# A helical minibinder against a lipocalin-like domain

The starting design is a 94-residue helical minibinder that rests its second and third helices against the strands and neighbouring loops of a lipocalin-like domain-containing protein from Chitinophagaceae. All structures and binding effects here are inferred by computation, not observed in experiments.

Target: MKKTLFLMMFAATAFMACNKNEGKPTSESVGKVLQQKTWRMTIYFDDGNDKLTNYTGYAFTFSANNSVMAVRNFVTKYGSWKDSMITDTVTKTKVASFYMDFGNEKPFRDLNKNWEIVTKDTKSIHLRQKDKPVNPYDEIYFNLNY

Starting binder: SREYEELVKVIRELRKELEEKLKKGEATQKVYNKVKLRFLKAIYGDSEKAERYGKVIDELYEAMEEAKKKPIEERVRGYAEFLKAFLELAKKYA

Co-folded model of the target and the binder:
């Protein structure tokens, strides 16, 4: 009963928001897009395994000084980020890359790598493991923290 | 709506895959993880669907987490039921 009423109220709000606030494809770098809002991780798969629960509840804030904070309640994880062009070791071409470094402690250490940008828009960012190992990929989605 | 009808198609395919694997005794962790990723990408890979239907996932998330301790066959069966419940709740927002 309470869950149904709650869902109906939220859905009505979400419906109006969806009609007015659609994500927009963008030519801006992924770093600039991430800096404009606070994000939550909505998907994290590591070698084909869902490990999102290691990161649930964290709000990610990316700053112009190349810092990133992930905050959950009273816990803060600090890191750095870099938006760059790097050489693909297989193709020998320059590709866009998004780097994160949260230091040496698990589980956030597992985010410490260069990520390939698969898609980006103003409300959703899809990253995957840069070196394209044969299936499965490591995958991250960031969506707006709503 | 078109977005809801697209979800219906994806979810029916995912449920069918889970049910076939259950019948064949092939309900594995790999199957569970693969189907889960495909479902989540269908929602969170599109910002409009994420905003519209993400709350439905939040509503059902607790039930999915409680299944964590169960044998993998039971978890696969439970996920097929979750996908059915998701469609029923999401229908109200189509």
């Amino acid at each position: 009963m309470k869950k149904t009423l709650f869902l109906m109220m939220f859905a009505a709000t979400a419906f109006m928001a969806c009609n007015k606030n659609e994500g927009k494809p963008t030519s801006e770098s992924v770093g600039k897009v991430l800096q404009q809002k606070t994000w939550r991780m909505t998907i994290y798969f590591d070698d084909g395994n869902d490990k999102l629960t290691n990161y649930t509840g964290y709000a990610f804030t990316f700053s112009a000084n190349n810092s990133v904070m992930a905050v959950r309640n009273f816990v803060t994880k600090y890191g750095s980020w870099k938006d760059s062009m790097i050489t693909d070791t297989v193709t020998k071409t320059k590709v866009a890359s998004f780097y994160m470094d949260f230091g040496n402690e698990k589980p956030f250490r597992d985010l410490n790598k260069n990520w390939e940008i698969v898609t980006k828009d103003t409300k959703s960012i899809h990253l995957r493991q840069k070196d394209k190992p044969v299936n499965p990929y490591d995958e991250i989605y960031f969506n707006l923290n709503y | 709506s078109r977005e809801y009808e697209e979800l219906v198609k994806v979810i029916r395919e995912l449920r069918k895959e889970l049910e076939e694997k259950l019948k064949k005794g092939e309900a594995t962790q790999k199957v569970y993880n693969k189907v889960k990723l495909r479902f989540l990408k269908a929602i969170y890979g599109d910002s409009e669907k994420a905003e519209r239907y993400g709350k439905v996932i939040d509503e059902l998330y607790e039930a999915m987490e409680e299944a964590k301790k169960k044998p993998i066959e039971e978890r696969v069966r439970g996920y097929a039921e979750f996908l059915k419940a998701f469609l029923e709740l999401a229908k109200k927002y189509a």

On binder helix 2, Leu37, Leu40 and Tyr44 lie against target Phe45, Ile43 and Thr42, while Lys36 and Lys41 form salt bridges with target Asp50 and Glu139. On helix 3, Glu51 and Asp58 pair with target Lys123 and Arg40. Each mutant changes the binder and is compared with the reference, meaning the best design so far.

## The loop and the flanks of the interface

The first mutant has asparagine in place of Asp46, in a loop, and arginine in place of Tyr93, on helix 4. Neither original residue has a steady target contact. Predicted affinity increases greatly, and this becomes the reference.

The pose shifts: Asn46 grazes target Glu22, binder Tyr61 settles against target Asp50, and Arg93 makes no lasting contact. Removing a negative charge near target Glu22 may help, but the two changes cannot be separated.

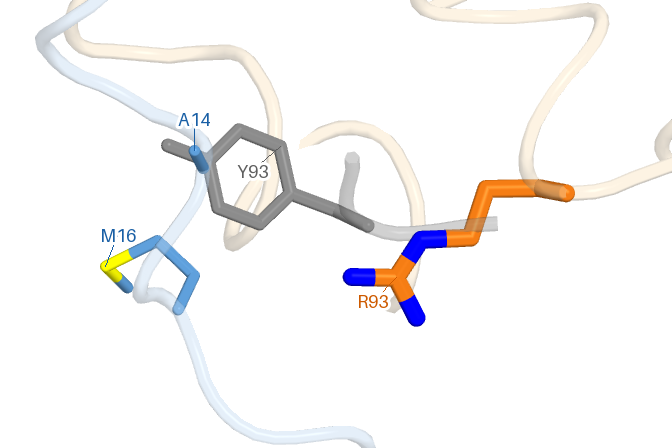
Arginine in place of Tyr93 near target Ala14 and Met16, with the old side chain gray, the new one orange and target residues blue. Dashes in these pictures mark polar contacts in a single prediction; the discussion ignores those that don't recur across predictions.

Next comes glycine in place of Leu37, which lies against target Phe45 and Glu139, with histidine in place of Glu48, which brushes target Asn19. The mutant ranks far worse, and no reliable pose emerges. Glycine removes a hydrophobic contact and tends to destabilize helices, making it the likelier cause.

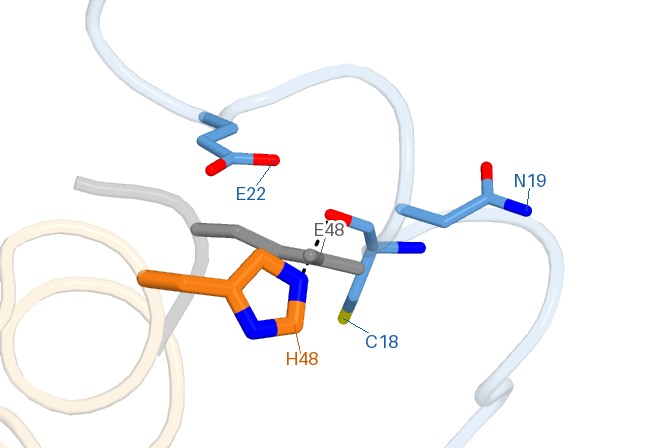
Histidine in place of Glu48, with target Cys18, Asn19 and Glu22.

On helix 3, glutamate goes in place of Arg52, which skims target Met16, and proline in place of Glu66, which has no steady partner. Computed binding goes down sharply, leaving the placement uncertain. Little direct contact is at stake, so proline disrupting the helix is a plausible reason, though the charge reversal could contribute.

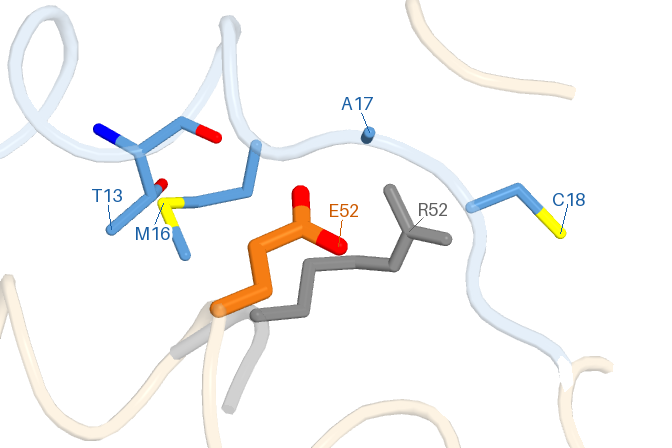
Glutamate in place of Arg52, with target Thr13, Met16, Ala17 and Cys18.

Another mutant combines arginine in place of Glu5, off the interface on helix 1, with glutamate in place of Val56, which sits against target Thr13 from helix 3. It underperforms badly in silico and has no dependable pose. A carboxylate may be a poor fit beside this largely nonpolar stretch of the target.

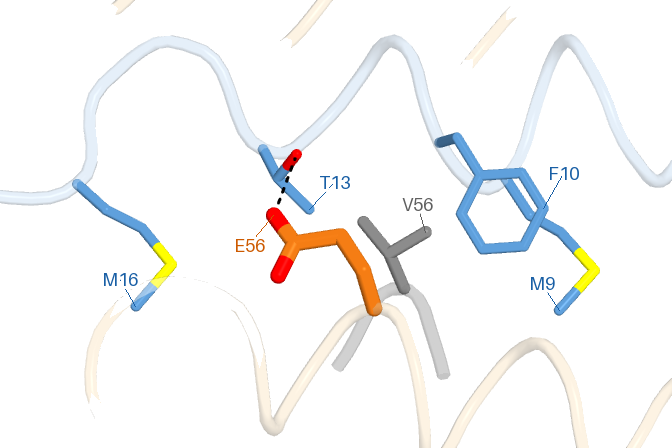
Glutamate in place of Val56, with target Met9, Phe10, Thr13 and Met16.

Leucine in place of Glu3, which sits near the like charge of target Glu22, is paired with arginine in place of the non-contacting Glu66. Predicted affinity is about the same, so the reference stays. Neither new residue holds a target contact. The apparent repulsion seems to cost little, and position 66 can evidently accept a different helix-friendly residue.

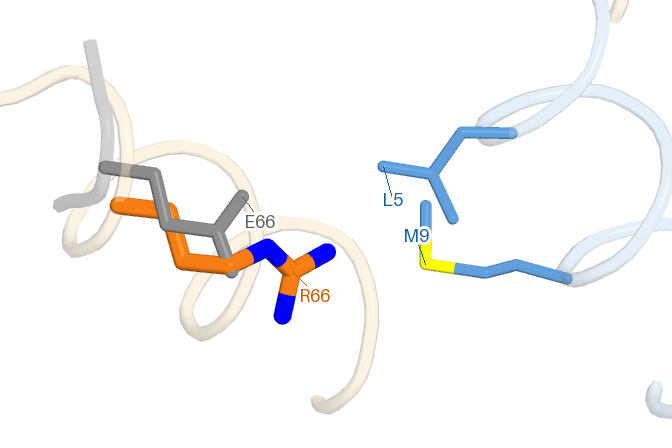
Arginine in place of Glu66, with target Leu5 and Met9.

## Helix 2 on the target's strands

Binder Tyr44 rests on target Thr42, Ile43 and Asn143, with backbone hydrogen bonds to target Ser124 and Asn143. This mutant has lysine in place of Tyr44 and tyrosine in place of Glu81, a helix 4 residue without a steady contact. Predicted affinity is far lower, and the model cannot place the binder with confidence. A flexible, charged chain probably cannot reproduce the ring's broad packing surface.

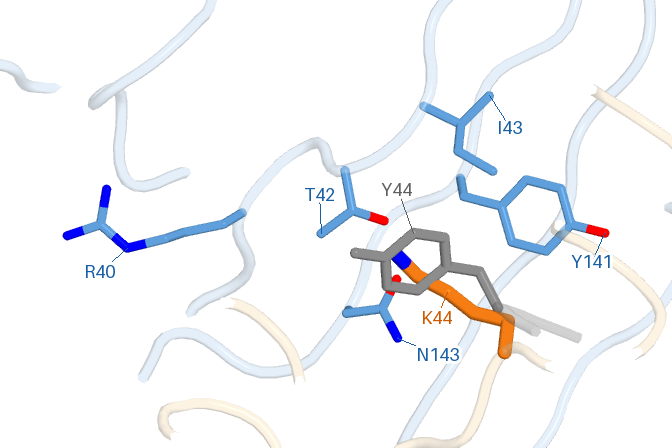
Lysine in place of Tyr44, with target Arg40, Thr42, Ile43, Tyr141 and Asn143.

Now methionine goes in place of both Leu37, against target Phe45 and Glu139, and Leu40, against target Ile43. Computed binding goes down steeply, again without a trustworthy pose. Methionine is hydrophobic too, so leucine's branched shape may matter at one or both positions.

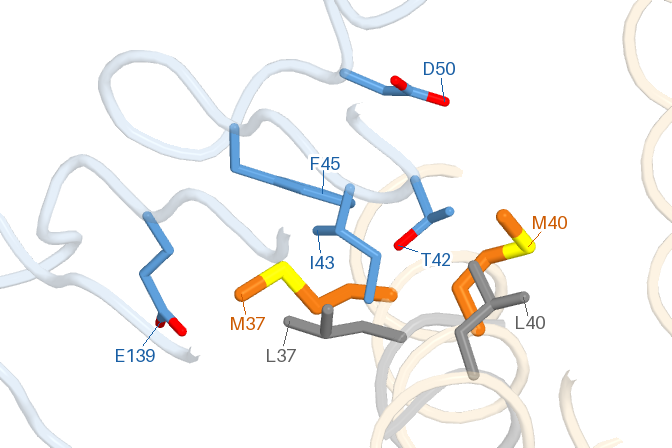
Methionine in place of Leu37 and Leu40, with target Thr42, Ile43, Phe45, Asp50 and Glu139.

## Along helices 3 and 4

Binder Tyr61 hydrogen-bonds to target Asp50 and leans on both it and target Leu52, while binder Ala63 only brushes target Leu5. With asparagine in place of Tyr61 and phenylalanine in place of Ala63, the design ranks worse.

Asn61 just reaches target Leu52, and Phe63 grazes target Met1. Binder Glu65 picks up target Thr53, but binder Lys36 loses its packing on target Phe45. Asparagine is probably too short to do the tyrosine's job.

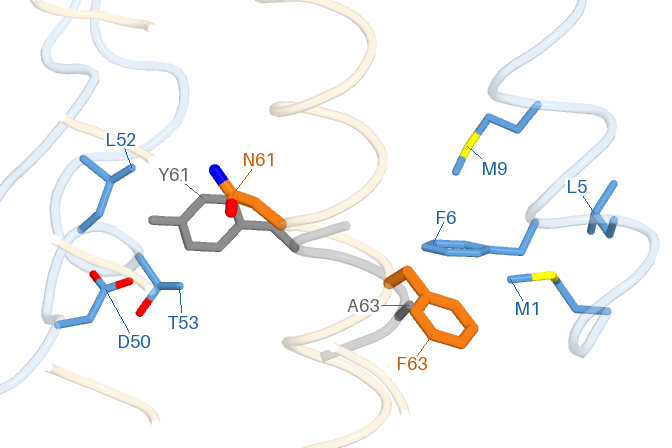
Asparagine in place of Tyr61 and phenylalanine in place of Ala63, with target residues including Met1, Leu5, Asp50 and Leu52.

Histidine in place of Lys70, a loop residue with no steady partner, comes with proline in place of Phe82, which contacts target Met9 from helix 4. Predicted affinity decreases by a large margin. The pose moves, neither new residue holds the target, and binder Ser47 loses its hydrogen bond to the backbone of target Gly23. Proline likely distorts the helix as well as removing the ring.

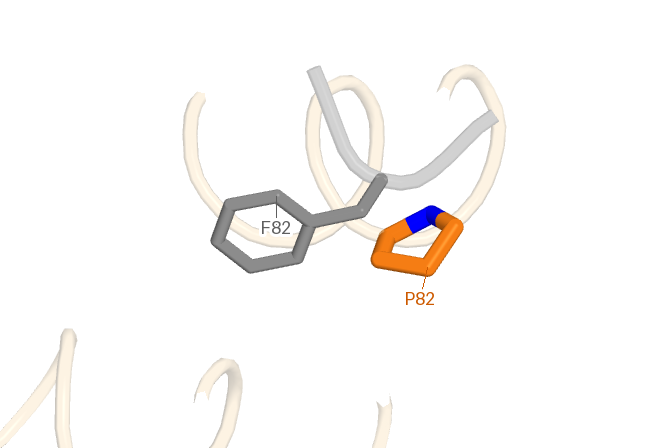
Proline in place of Phe82, with no target residue close enough to draw.

The following mutant puts tyrosine in place of both Glu3, near target Glu22, and Val56, against target Thr13. It underperforms the reference in silico. Tyr3 skims target Glu22, while Tyr56 lies on target Met8 and Ala12 instead of Thr13. Together with the glutamate result, this suggests that position 56 prefers something small and nonpolar, though neither change was tested alone.

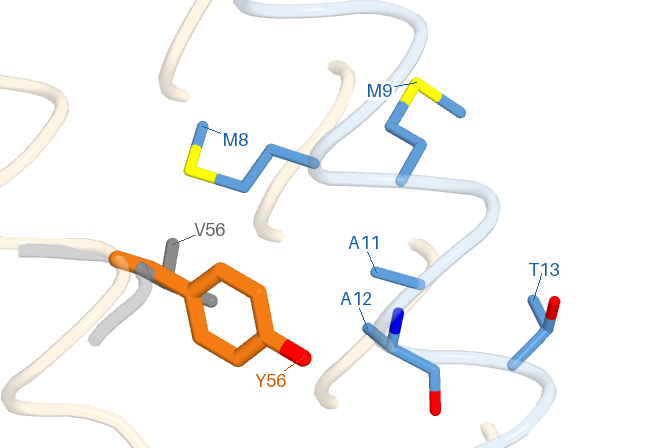
Tyrosine in place of Val56, with target Met8, Met9, Ala12 and Thr13.

## The strand face and its neighbouring loops

Back on helix 2, phenylalanine goes in place of Tyr44, the ring on target Thr42, Ile43 and Asn143, and serine in place of Gly45, which lightly touches target Tyr141. Predicted affinity is higher, and this mutant becomes the reference, carrying Asn46 and Arg93 with it.

Phe44 keeps the packing and backbone hydrogen bonds and adds target Tyr146, so the hydroxyl appears dispensable. Ser45 now sits properly against target Tyr141 and may also steady the helix. Either change could account for the gain.

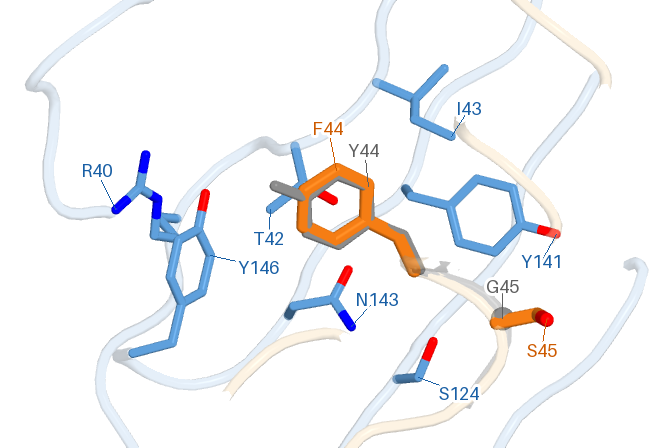
Phenylalanine in place of Tyr44 and serine in place of Gly45, with target Thr42, Ile43, Tyr141, Asn143 and Tyr146.

Serine in place of Asp58, the partner of target Arg40, is combined with alanine in place of Tyr61, which now spans target Asp50, Leu52 and Thr53. Computed binding goes down heavily. In the shifted pose, Ser58 only grazes target Tyr146 and Ala61 has no steady contact. Losing both the salt bridge and the ring probably loosens helix 3.

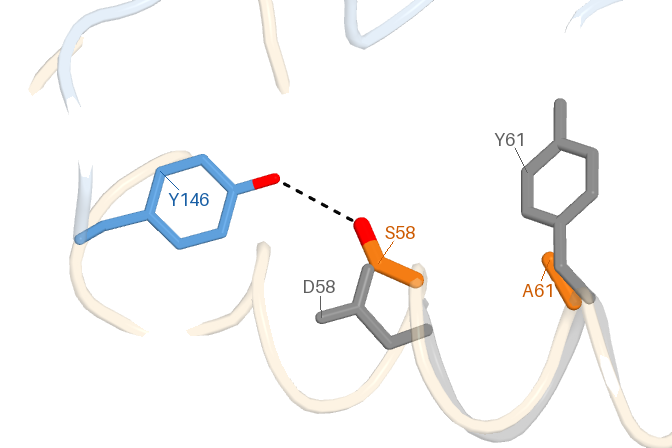
Alanine in place of Tyr61 and serine in place of Asp58, with target Tyr146.

Binder Lys41 lies along target Tyr141 and Glu139, forming a salt bridge with the latter. Here tyrosine goes in place of Lys41, and phenylalanine in place of Tyr61, the hydrogen-bond partner of target Asp50. The design ranks far worse and yields no convincing pose. Each change removes a group that can pair with a target carboxylate, which ring packing alone may not replace.

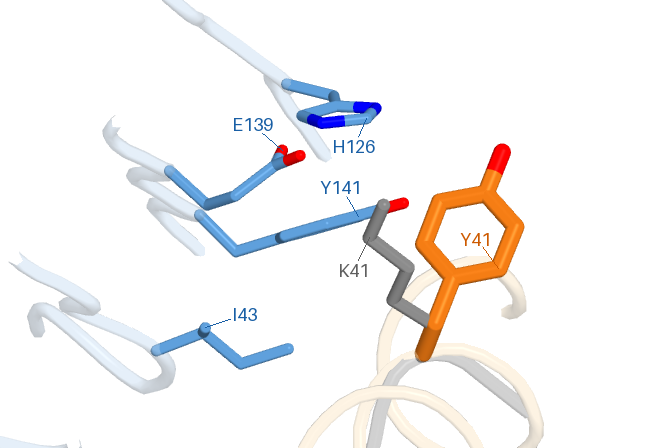
Tyrosine in place of Lys41, with target Ile43, His126, Glu139 and Tyr141.

In the reference, binder Glu51 touches and hydrogen-bonds to target Asn21. Histidine in place of Glu51 is tried with valine in place of Tyr61, on the target's Asp50 patch. Predicted affinity is much lower. His51 lies against target Cys18, Val61 only skims target Leu52, Thr53 and Thr56, and binder Lys41 loses its packing on target Glu139. Every mutant lacking Tyr61 has fared worse, which points toward that change.

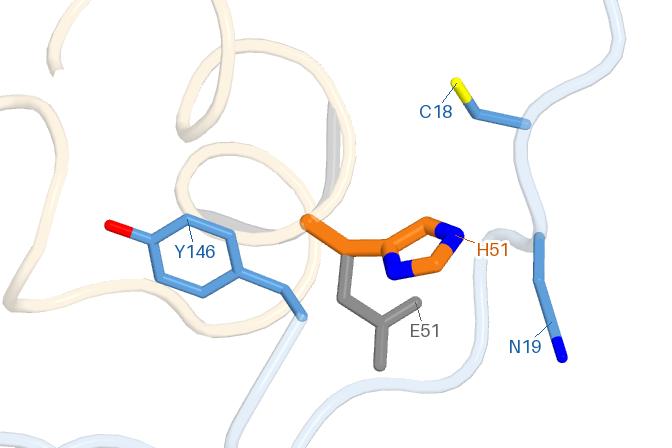
Histidine in place of Glu51, with target Cys18, Asn19 and Tyr146.

Valine in place of Lys36 and alanine in place of Asp58 alter the salt-bridge partners of target Asp50 and Arg40, respectively. This mutant strongly underperforms in silico. Val36 finds target Phe45, Ala58 has no steady partner, and binder Glu74 meets target Lys2. As the pose shifts, binder Leu37 and Lys41 lose their packing on target Glu139, and binder Phe44 leaves target Tyr146. The charge pairs may help keep the helices in register.

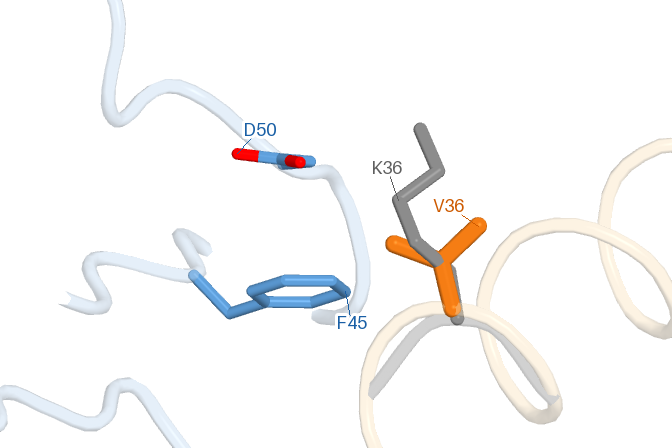
Valine in place of Lys36, with target Phe45 and Asp50.

Leucine in place of Lys41, which pairs with target Glu139, accompanies histidine in place of Phe44, the ring reaching target Asn143 and Tyr146. Predicted affinity decreases sharply. Leu41 touches target Ile43 and Tyr141 but cannot form the salt bridge. His44 contacts target Thr42, Ile43 and Tyr141, without the earlier backbone hydrogen bonds, and binder Glu81 meets target Lys3. The lost charge and the smaller, more polar ring could both contribute.

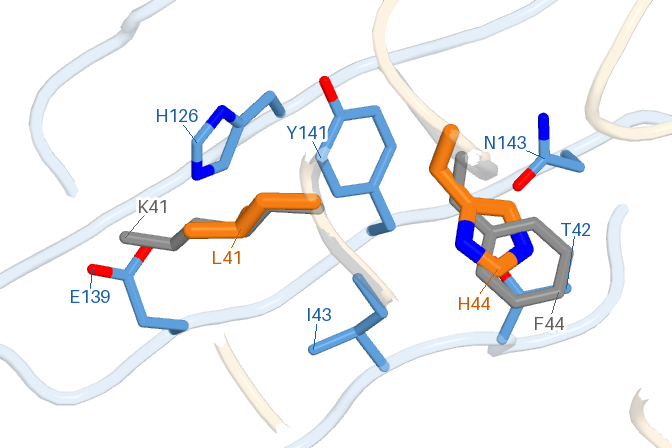
Histidine in place of Phe44 and leucine in place of Lys41, with target Thr42, Ile43, Glu139, Tyr141 and Asn143.

Arginine in place of Glu3, near target Glu22, is paired with lysine in place of Glu51, which hydrogen-bonds to target Asn21. Computed binding is essentially unchanged, and the reference stays. Arg3 forms a salt bridge with target Glu22, Lys51 only brushes target Asn21 and Tyr146, and binder Asp58 gains packing on target Tyr146. Either these edge contacts matter little, or gains and losses cancel.

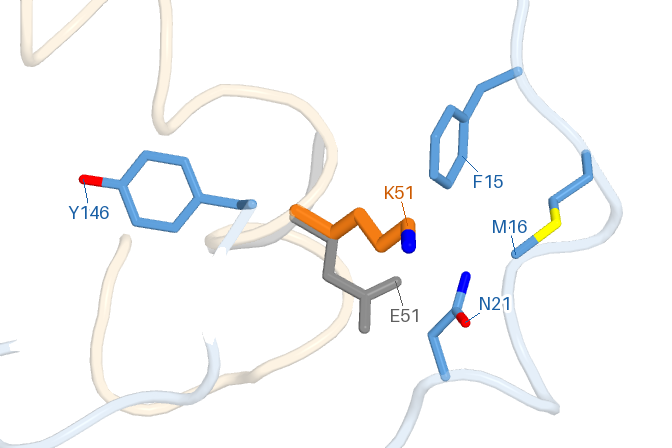
Lysine in place of Glu51, with target Phe15, Met16, Asn21 and Tyr146.

## What the target wants

The best design carries Phe44, Ser45, Asn46 and Arg93. It ranks far better than the start and has a confidently predicted interface.

Final binder: SREYEELVKVIRELRKELEEKLKKGEATQKVYNKVKLRFLKAIFSNSEKAERYGKVIDELYEAMEEAKKKPIEERVRGYAEFLKAFLELAKKRA

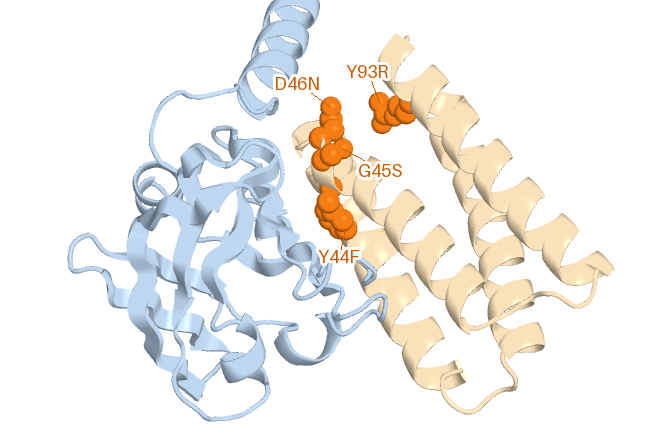
The final complex, with the target pale blue, the binder pale orange and side chains that differ from the start as orange spheres.

Because changes came in pairs, single-position preferences remain inferences. On binder helix 2, the predictions favor leucines at 37 and 40 against target Phe45 and Ile43, phenylalanine at 44 over target Thr42, Ile43 and Asn143, and serine at 45 against target Tyr141. Neutral asparagine at 46 and arginine at 93 are favored as a pair.

Around that core, they favor matched polar groups: binder Lys36 and Tyr61 for target Asp50, Lys41 for target Glu139, and Asp58 for target Arg40. Binder Asn33 and Ser47 supply further hydrogen bonds but were never varied. Positions 3, 51 and 66 appear more tolerant.

The predictions argue against proline within helices, glycine at 37, methionine at both core leucine positions, lysine or histidine at 44, an acidic or bulky residue at 56, and trading the salt bridges on helices 2 and 3 or Tyr61's hydrogen bond for packing alone.